Designing a minibinder against a Planctomycetota anti-sigma factor antagonist

Target, an anti-sigma factor antagonist or one domain of it: MKIHEQRHGAVMILRPEGPLVDQDVVPFRQQLNNVRRASLGRVVVDMSTIPFIDSKGLETLVEVTREMADSGQALRLCNVNETIREVLELTELSPMFEHYADANSAVRSFL

Starting design, a helical minibinder of 73 residues: SLEEEDRELFRIFRSIKDRNMPLVKTERQKEIWAEFAFKLADVFSRVMAGEPLDEAILQEIEDLTEEFLRRLQ

Structure prediction before any mutation:
Amino acid sequence: MKIHEQRHGAVMILRPEGPLVDQDVVPFRQQLNNVRRASLGRVVVDMSTIPFIDSKGLETLVEVTREMADSGQALRLCNVNETIREVLELTELSPMFEHYADANSAVRSFL
Amino acid sequence: SLEEEDRELFRIFRSIKDRNMPLVKTERQKEIWAEFAFKLADVFSRVMAGEPLDEAILQEIEDLTEEFLRRLQ
Repeated sequence: MKIHEQRHGAVMILRPEGPLVDQDVVPFRQQLNNVRRASLGRVVVDMSTIPFIDSKGLETLVEVTREMADSGQALRLCNVNETIREVLELTELSPMFEHYADANSAVRSFL
Repeated sequence: SLEEEDRELFRIFRSIKDRNMPLVKTERQKEIWAEFAFKLADVFSRVMAGEPLDEAILQEIEDLTEEFLRRLQ
């Protein structure tokens, strides 16, 4: 899985390319954790290039946002497509995350 | 088309949720729902990856729903 990493001021934007499924969750989780530490939690996951997600992808997002909840934060997601939105609603997981229409609005949420 | 199959699958899962979520009230029942919903998410993933939305998939969804309802009792 290719993961684009971009800094926008003090905020890091991660954009994984491809489905968030199976063993691809491993390098994603590792890079997301590294960026979380380096940015003191100022990270956004740009979902625009993730076409779909499986249960392992969902578990990964849940684990990360739960870890961030220990410090009063929630994982910020942007550009979630209709497929993943329906899955998050089906699983009742949508409220665990902060949702933004695009990366710019997600970055501004740290102001 | 694949886009049409995606929309049909979403309609099916939304219907399952609308019919059954009102039955989910306790913390234990919420756990049972979550387990069921994660299995449905894996079915979503398989269809999105190219498995056809056919009678076998529809039967699998039905079987998962029946198991969920049985556990909810």

The site combines the target's helical residues S55, L58, E59, T83, E86, V87, E89, L90, T91 and L93 with its loop residues F52, I53, D54 and E92. The binder meets this mix of hydrophobic, polar and acidic side chains with helices 1 and 2. Nothing here was tested at the bench: structures and effects on binding are all model predictions.

Each variant is made from, and compared with, the best design so far, called the reference. Replacements are always in the binder.

1. What does S45A, which removes a hydroxyl from helix 2, do? Result: predicted affinity rises. Serine lay against the target's D54, and alanine keeps that contact while also meeting the target's F52. A methyl group plausibly suits the aromatic ring better. The binder's K17 and W33 lose their packing with target L90, while K17 settles against target E92. This variant becomes the reference.

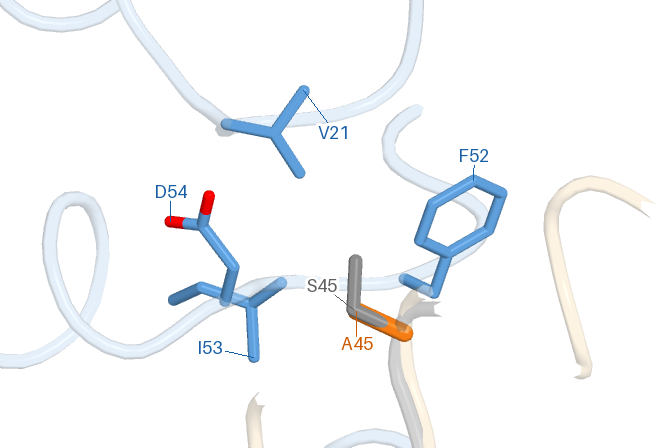
S45A beside target V21, F52, I53 and D54, with the old side chain gray, the new one orange and target residues blue. These views use one predicted model apiece and draw its polar contacts as dashes; only those that persist from model to model count as bonds in the text.

2. How does D42K/M48I, a charge reversal and a branched side chain in helix 2, fare? Result: it ranks far worse. The binder's D42 hydrogen-bonded to the side chain and backbone of target S55, and its M48 rested on target F52 and T83. Lysine might seem a better neighbor for the target's acidic D54, but it cannot accept hydrogen bonds as aspartate does. The variant cannot be placed reliably, and neither replacement can be singled out.

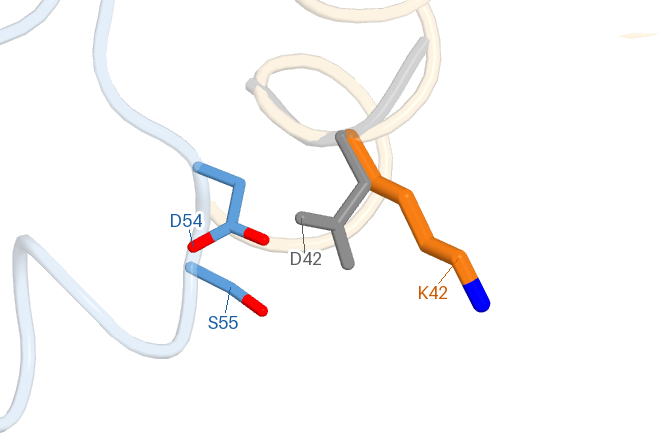
D42K near target D54 and S55, with the variant laid onto the reference's pose.

3. What follows from K17S/F38L, which shrinks a side chain on each of helices 1 and 2? Result: computed binding goes down sharply. The binder's K17 formed a salt bridge with target E92 and a hydrogen bond to the backbone of target E89. Its F38 lay among the target's S55, L58, E59, T91 and L93. Either loss could matter, and no dependable bound structure emerges to tell them apart.

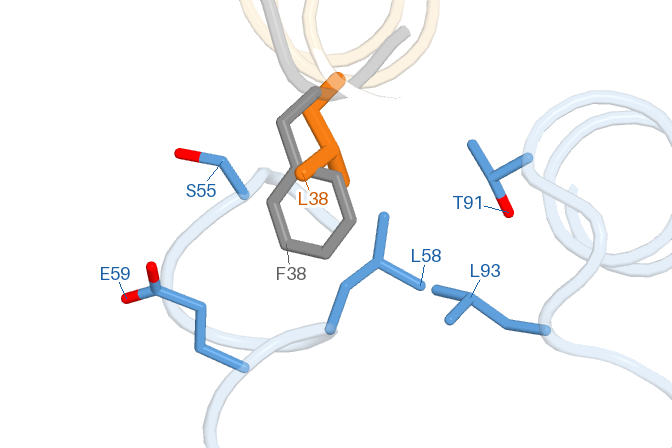
F38L among target S55, L58, E59, T91 and L93.

4. Where does W33N/M48I, both in helix 2, rank? Result: far below the reference. Tryptophan donated a hydrogen bond to the backbone of target L90, whereas the shorter asparagine only grazes target E92. Isoleucine keeps methionine's contact with target F52 but no longer reaches target T83. Both ends of the interface lose something, so the cost may be shared.

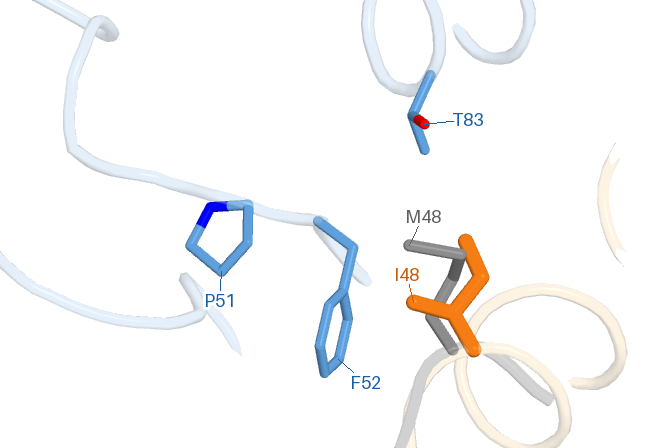
M48I with target P51, F52 and T83.

5. What happens with K17V/A45V, a valine in each of helices 1 and 2? Result: predicted affinity falls steeply, and the binding arrangement is uncertain. Valine cannot make lysine's polar links to target E89 and E92, and at binder position 45 it may crowd target F52 and D54. Both variants lacking K17 have fared badly, though each carried another replacement.

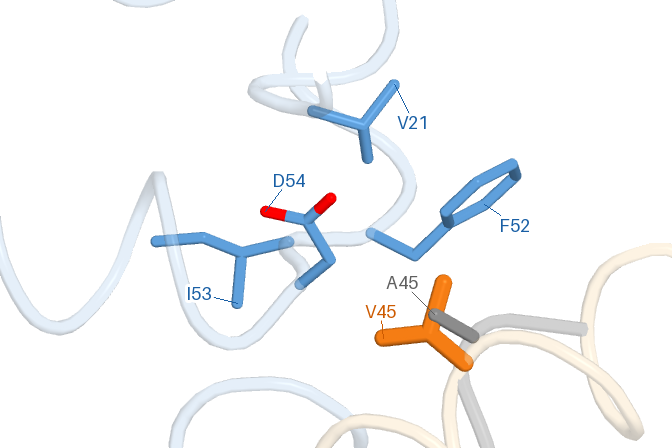
A45V next to target V21, F52, I53 and D54.

6. How does F13V/A45Y, taking a ring from helix 1 and adding one to helix 2, compare? Result: it ranks much worse. Valine still touches target L90, as phenylalanine did, and tyrosine adds target V21 to alanine's partners. However, the binder's A49 loses target F52, and its F44 trades target T83 for L90. Tyrosine may displace its neighbors, although F13V could also contribute.

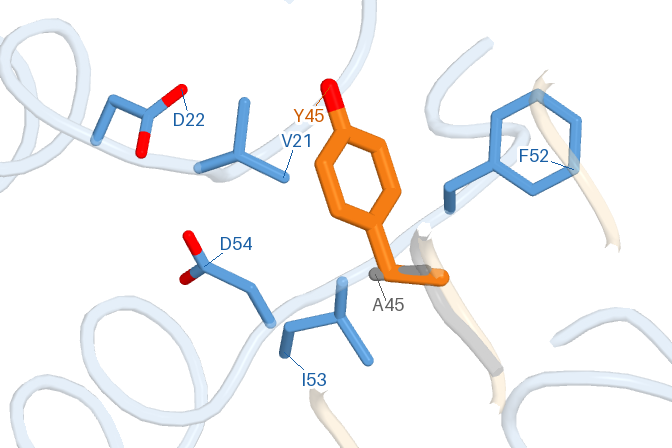
A45Y with target V21, D22, F52, I53 and D54.

7. What does D42V, removing a charge from helix 2, do alone? Result: computed binding drops a long way, with no trustworthy placement of the binder. Valine would relieve any repulsion from target D54, but it cannot hydrogen-bond to target S55. Together with the lysine variant, this suggests that aspartate's hydrogen bonds outweigh the nearby like charge.

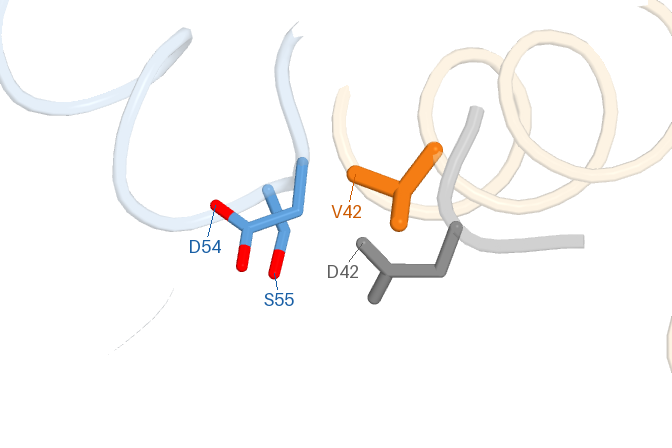
D42V beside target D54 and S55.

8. What comes of A49V, a modest enlargement in helix 2? Result: a large fall in predicted affinity. Both alanine and valine sit against target F52, and the binder's K17 regains contact with target L90. These contacts do not explain the fall. Valine's branching may fit poorly here or make the helix less favorable.

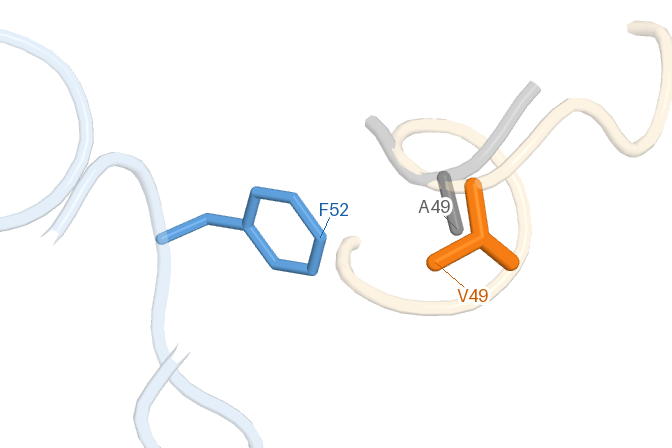
A49V against target F52.

9. Does F10L, from aromatic to aliphatic in helix 1, move the ranking? Result: it stays about level. Leucine keeps contact with target E86 but loses target T83. The binder's K17 gives up its salt bridge to target E92, while it and W33 gain packing with target L90. These shifts may offset each other, and the reference is unchanged.

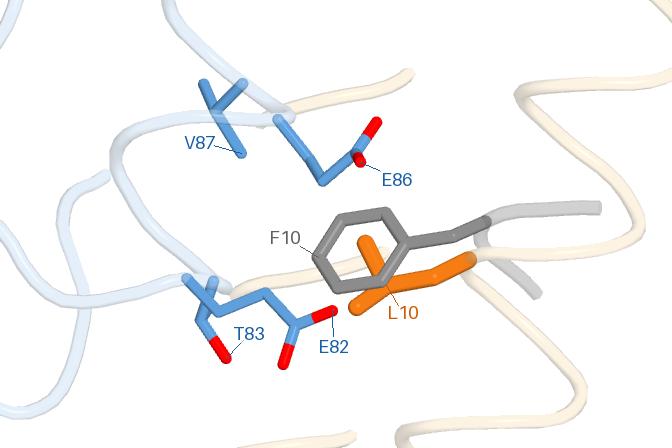
F10L with target E82, T83, E86 and V87.

10. What about M21Y/F44V, which adds a ring to helix 1 and removes one from helix 2? Result: computed binding goes up. Tyrosine lies against target E92, as methionine did. Valine keeps target V87 but gives up T83, and the binder's F10 now reaches V87 too. Less bulk at position 44 may let F10 settle in, but tyrosine could equally be responsible. Both replacements pass into the reference.

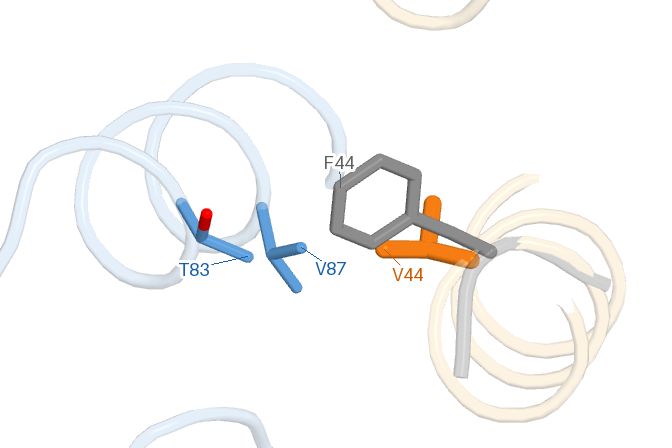
F44V near target T83 and V87.

11. How does D18A/V44H, removing an acid from helix 1 and putting histidine in helix 2, turn out? Result: it ranks better and becomes the reference. Binder position 18 has no lasting target contact before or after. Valine rested on target V87, while histidine only brushes target F52, T83 and V87. The binder's M48 also loses target T83, and its A49 loses target F52, so the contacts leave the gain unexplained. Alanine might stabilize the helix or lessen repulsion from the acidic site.

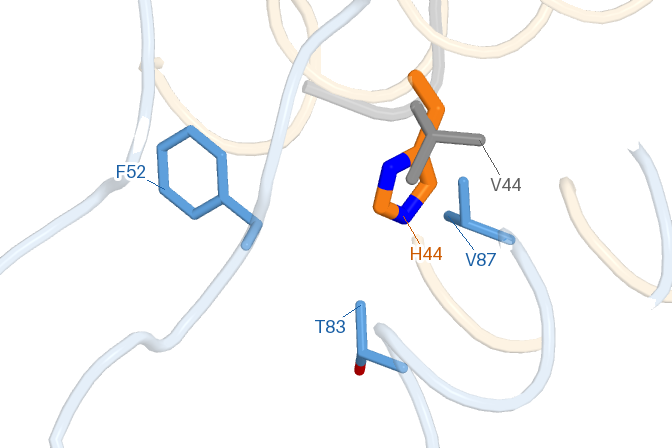
V44H among target F52, T83 and V87.

12. What does lengthening an acid in helix 1 with D6E do? Result: predicted affinity holds about steady. Aspartate and glutamate both hydrogen-bond to target T83. Glutamate also leans against it, apparently adding little, and is not kept.

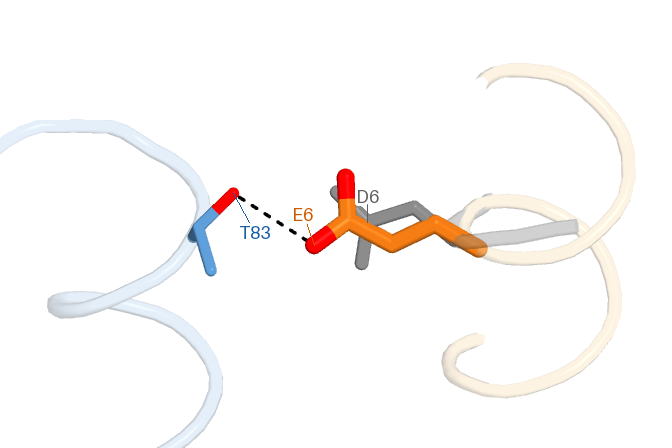
D6E beside target T83.

13. Where does A41V/L72V, in helices 2 and 3, land? Result: about even with the reference, which stands. Alanine only skimmed target I53, D54, L58 and V87, while valine makes firmer contact with D54 and V87. Binder position 72 has no sustained contact either way. Position 41 seems to have room for valine, with no evident reward.

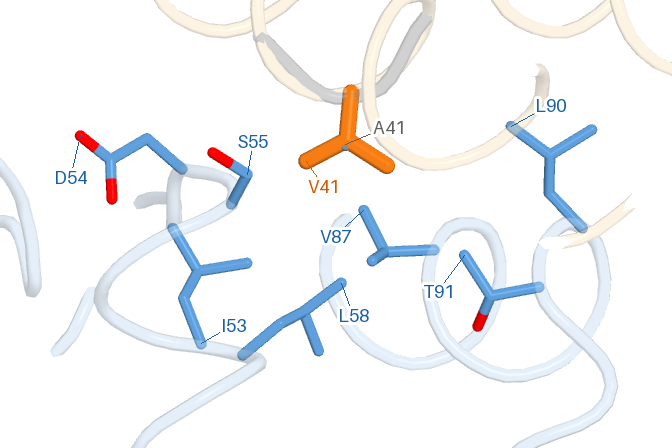
A41V with target I53, D54, S55, L58, V87, L90 and T91.

14. What is the effect of D6N/L40M, in helices 1 and 2? Result: computed binding is essentially unchanged, and neither replacement is kept. Asparagine preserves the hydrogen bond to target T83, suggesting that it needs no charge. Methionine takes over leucine's hydrophobic contact with target L90.

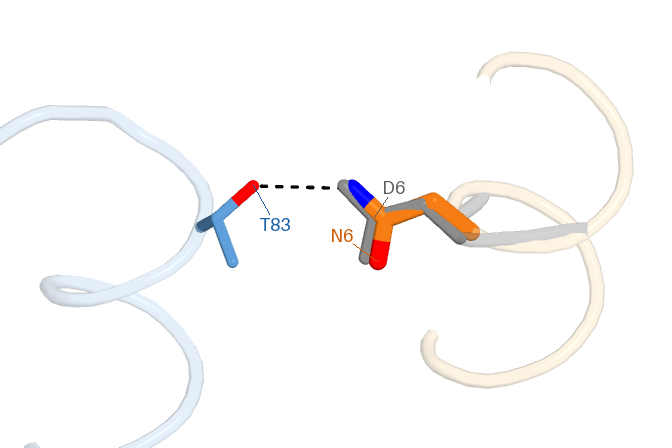
D6N next to target T83.

15. How do two earlier replacements behave when paired as D6E/F38L? Result: the variant ranks about the same and is set aside. Glutamate again bonds to target T83. Leucine retains target S55, L58 and E59 but not the ring's contacts with T91 and L93. This tolerance points toward K17S as the larger problem in variant 3, although the reference has changed since then.

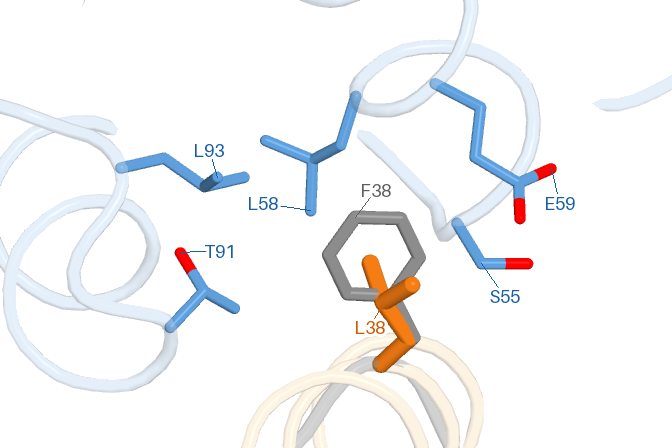
F38L with target S55, L58, E59, T91 and L93.

16. What if helix 1 takes a small polar residue through F10N? Result: predicted affinity hardly moves, and the reference stays. Asparagine touches target E86 but loses target T83 and V87, while the binder's A49 regains target F52. As with leucine, the ring's extra contacts appear dispensable.

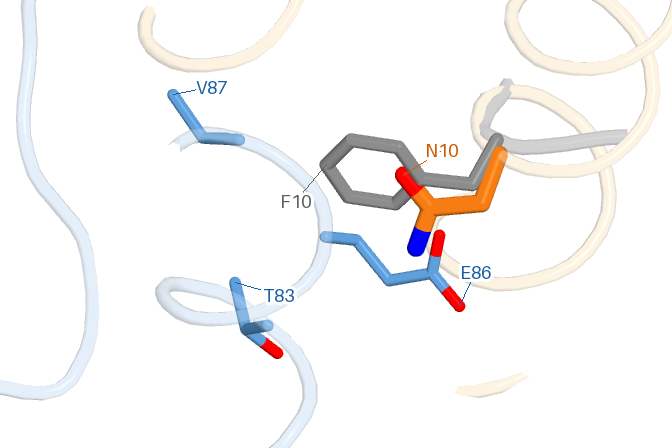
F10N near target T83, E86 and V87.

17. Does F38Y, adding a hydroxyl in helix 2, make a difference? Result: computed binding is much the same. Tyrosine meets the same target residues as phenylalanine, and its hydroxyl makes no new hydrogen bond to the target. Phenylalanine remains.

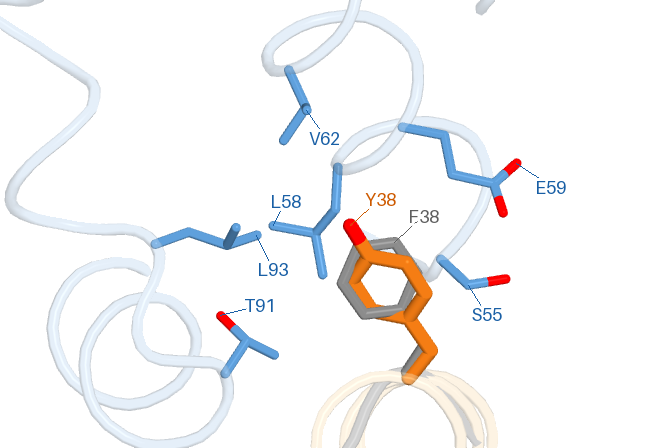
F38Y among target S55, L58, E59, V62, T91 and L93.

18. How does F10S/F13L, removing both phenylalanines from helix 1, rank? Result: roughly level with the reference, which is retained. Serine loses the ring's packing and scarcely reaches target E86, while leucine still covers target L90. The binder's R14, K17 and H44 gain packing with target E86, L90 and V87 respectively, which may compensate.

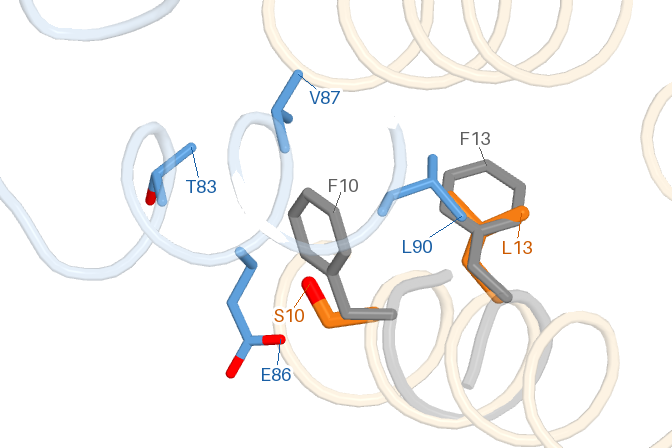
F10S/F13L with target T83, E86, V87 and L90.

The best design overall is variant 11. It carries D18A/M21Y/F44H/S45A relative to the start, ranks far better, and has a confidently predicted interface.

Final sequence: SLEEEDRELFRIFRSIKARNYPLVKTERQKEIWAEFAFKLADVHARVMAGEPLDEAILQEIEDLTEEFLRRLQ

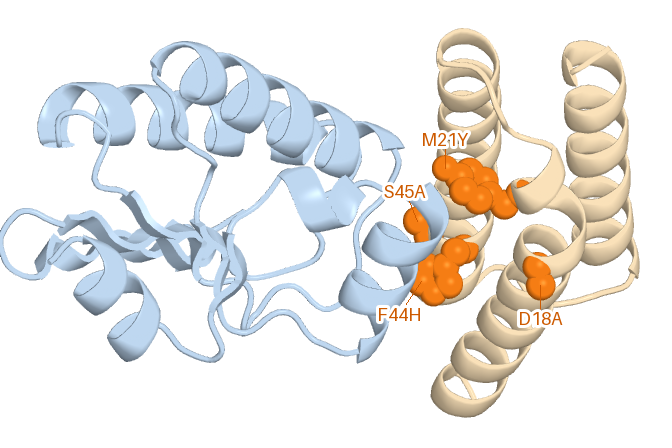
The whole final complex, with the target pale blue, the binder pale orange and side chains that differ from the start as orange spheres.

Against this target, the predictions favor polar anchors on either side of a hydrophobic patch. The clearest is the binder's D42, which hydrogen-bonds to target S55 despite the neighboring acid. On the other side, the binder's K17 reaches target E89 and E92, and its W33 bonds to the backbone of target L90. Both look worth keeping, though the evidence comes only from paired replacements. Between these anchors, hydrophobic residues at binder positions 13, 37 and 40 cover target L90, and phenylalanine, tyrosine or leucine at 38 lies against target L58.

Around target F52, the predictions favor alanine at binder positions 45 and 49 and, less certainly, methionine at 48. Alanine at 18, tyrosine at 21 and histidine at 44 belong to the best combination, with their separate contributions unknown. Binder position 10 is permissive, and position 6 accepts aspartate, glutamate or asparagine as a partner for target T83. For predicted affinity, the changes to avoid are removing the polar anchors and putting bulkier or beta-branched side chains at binder positions 45, 48 and 49.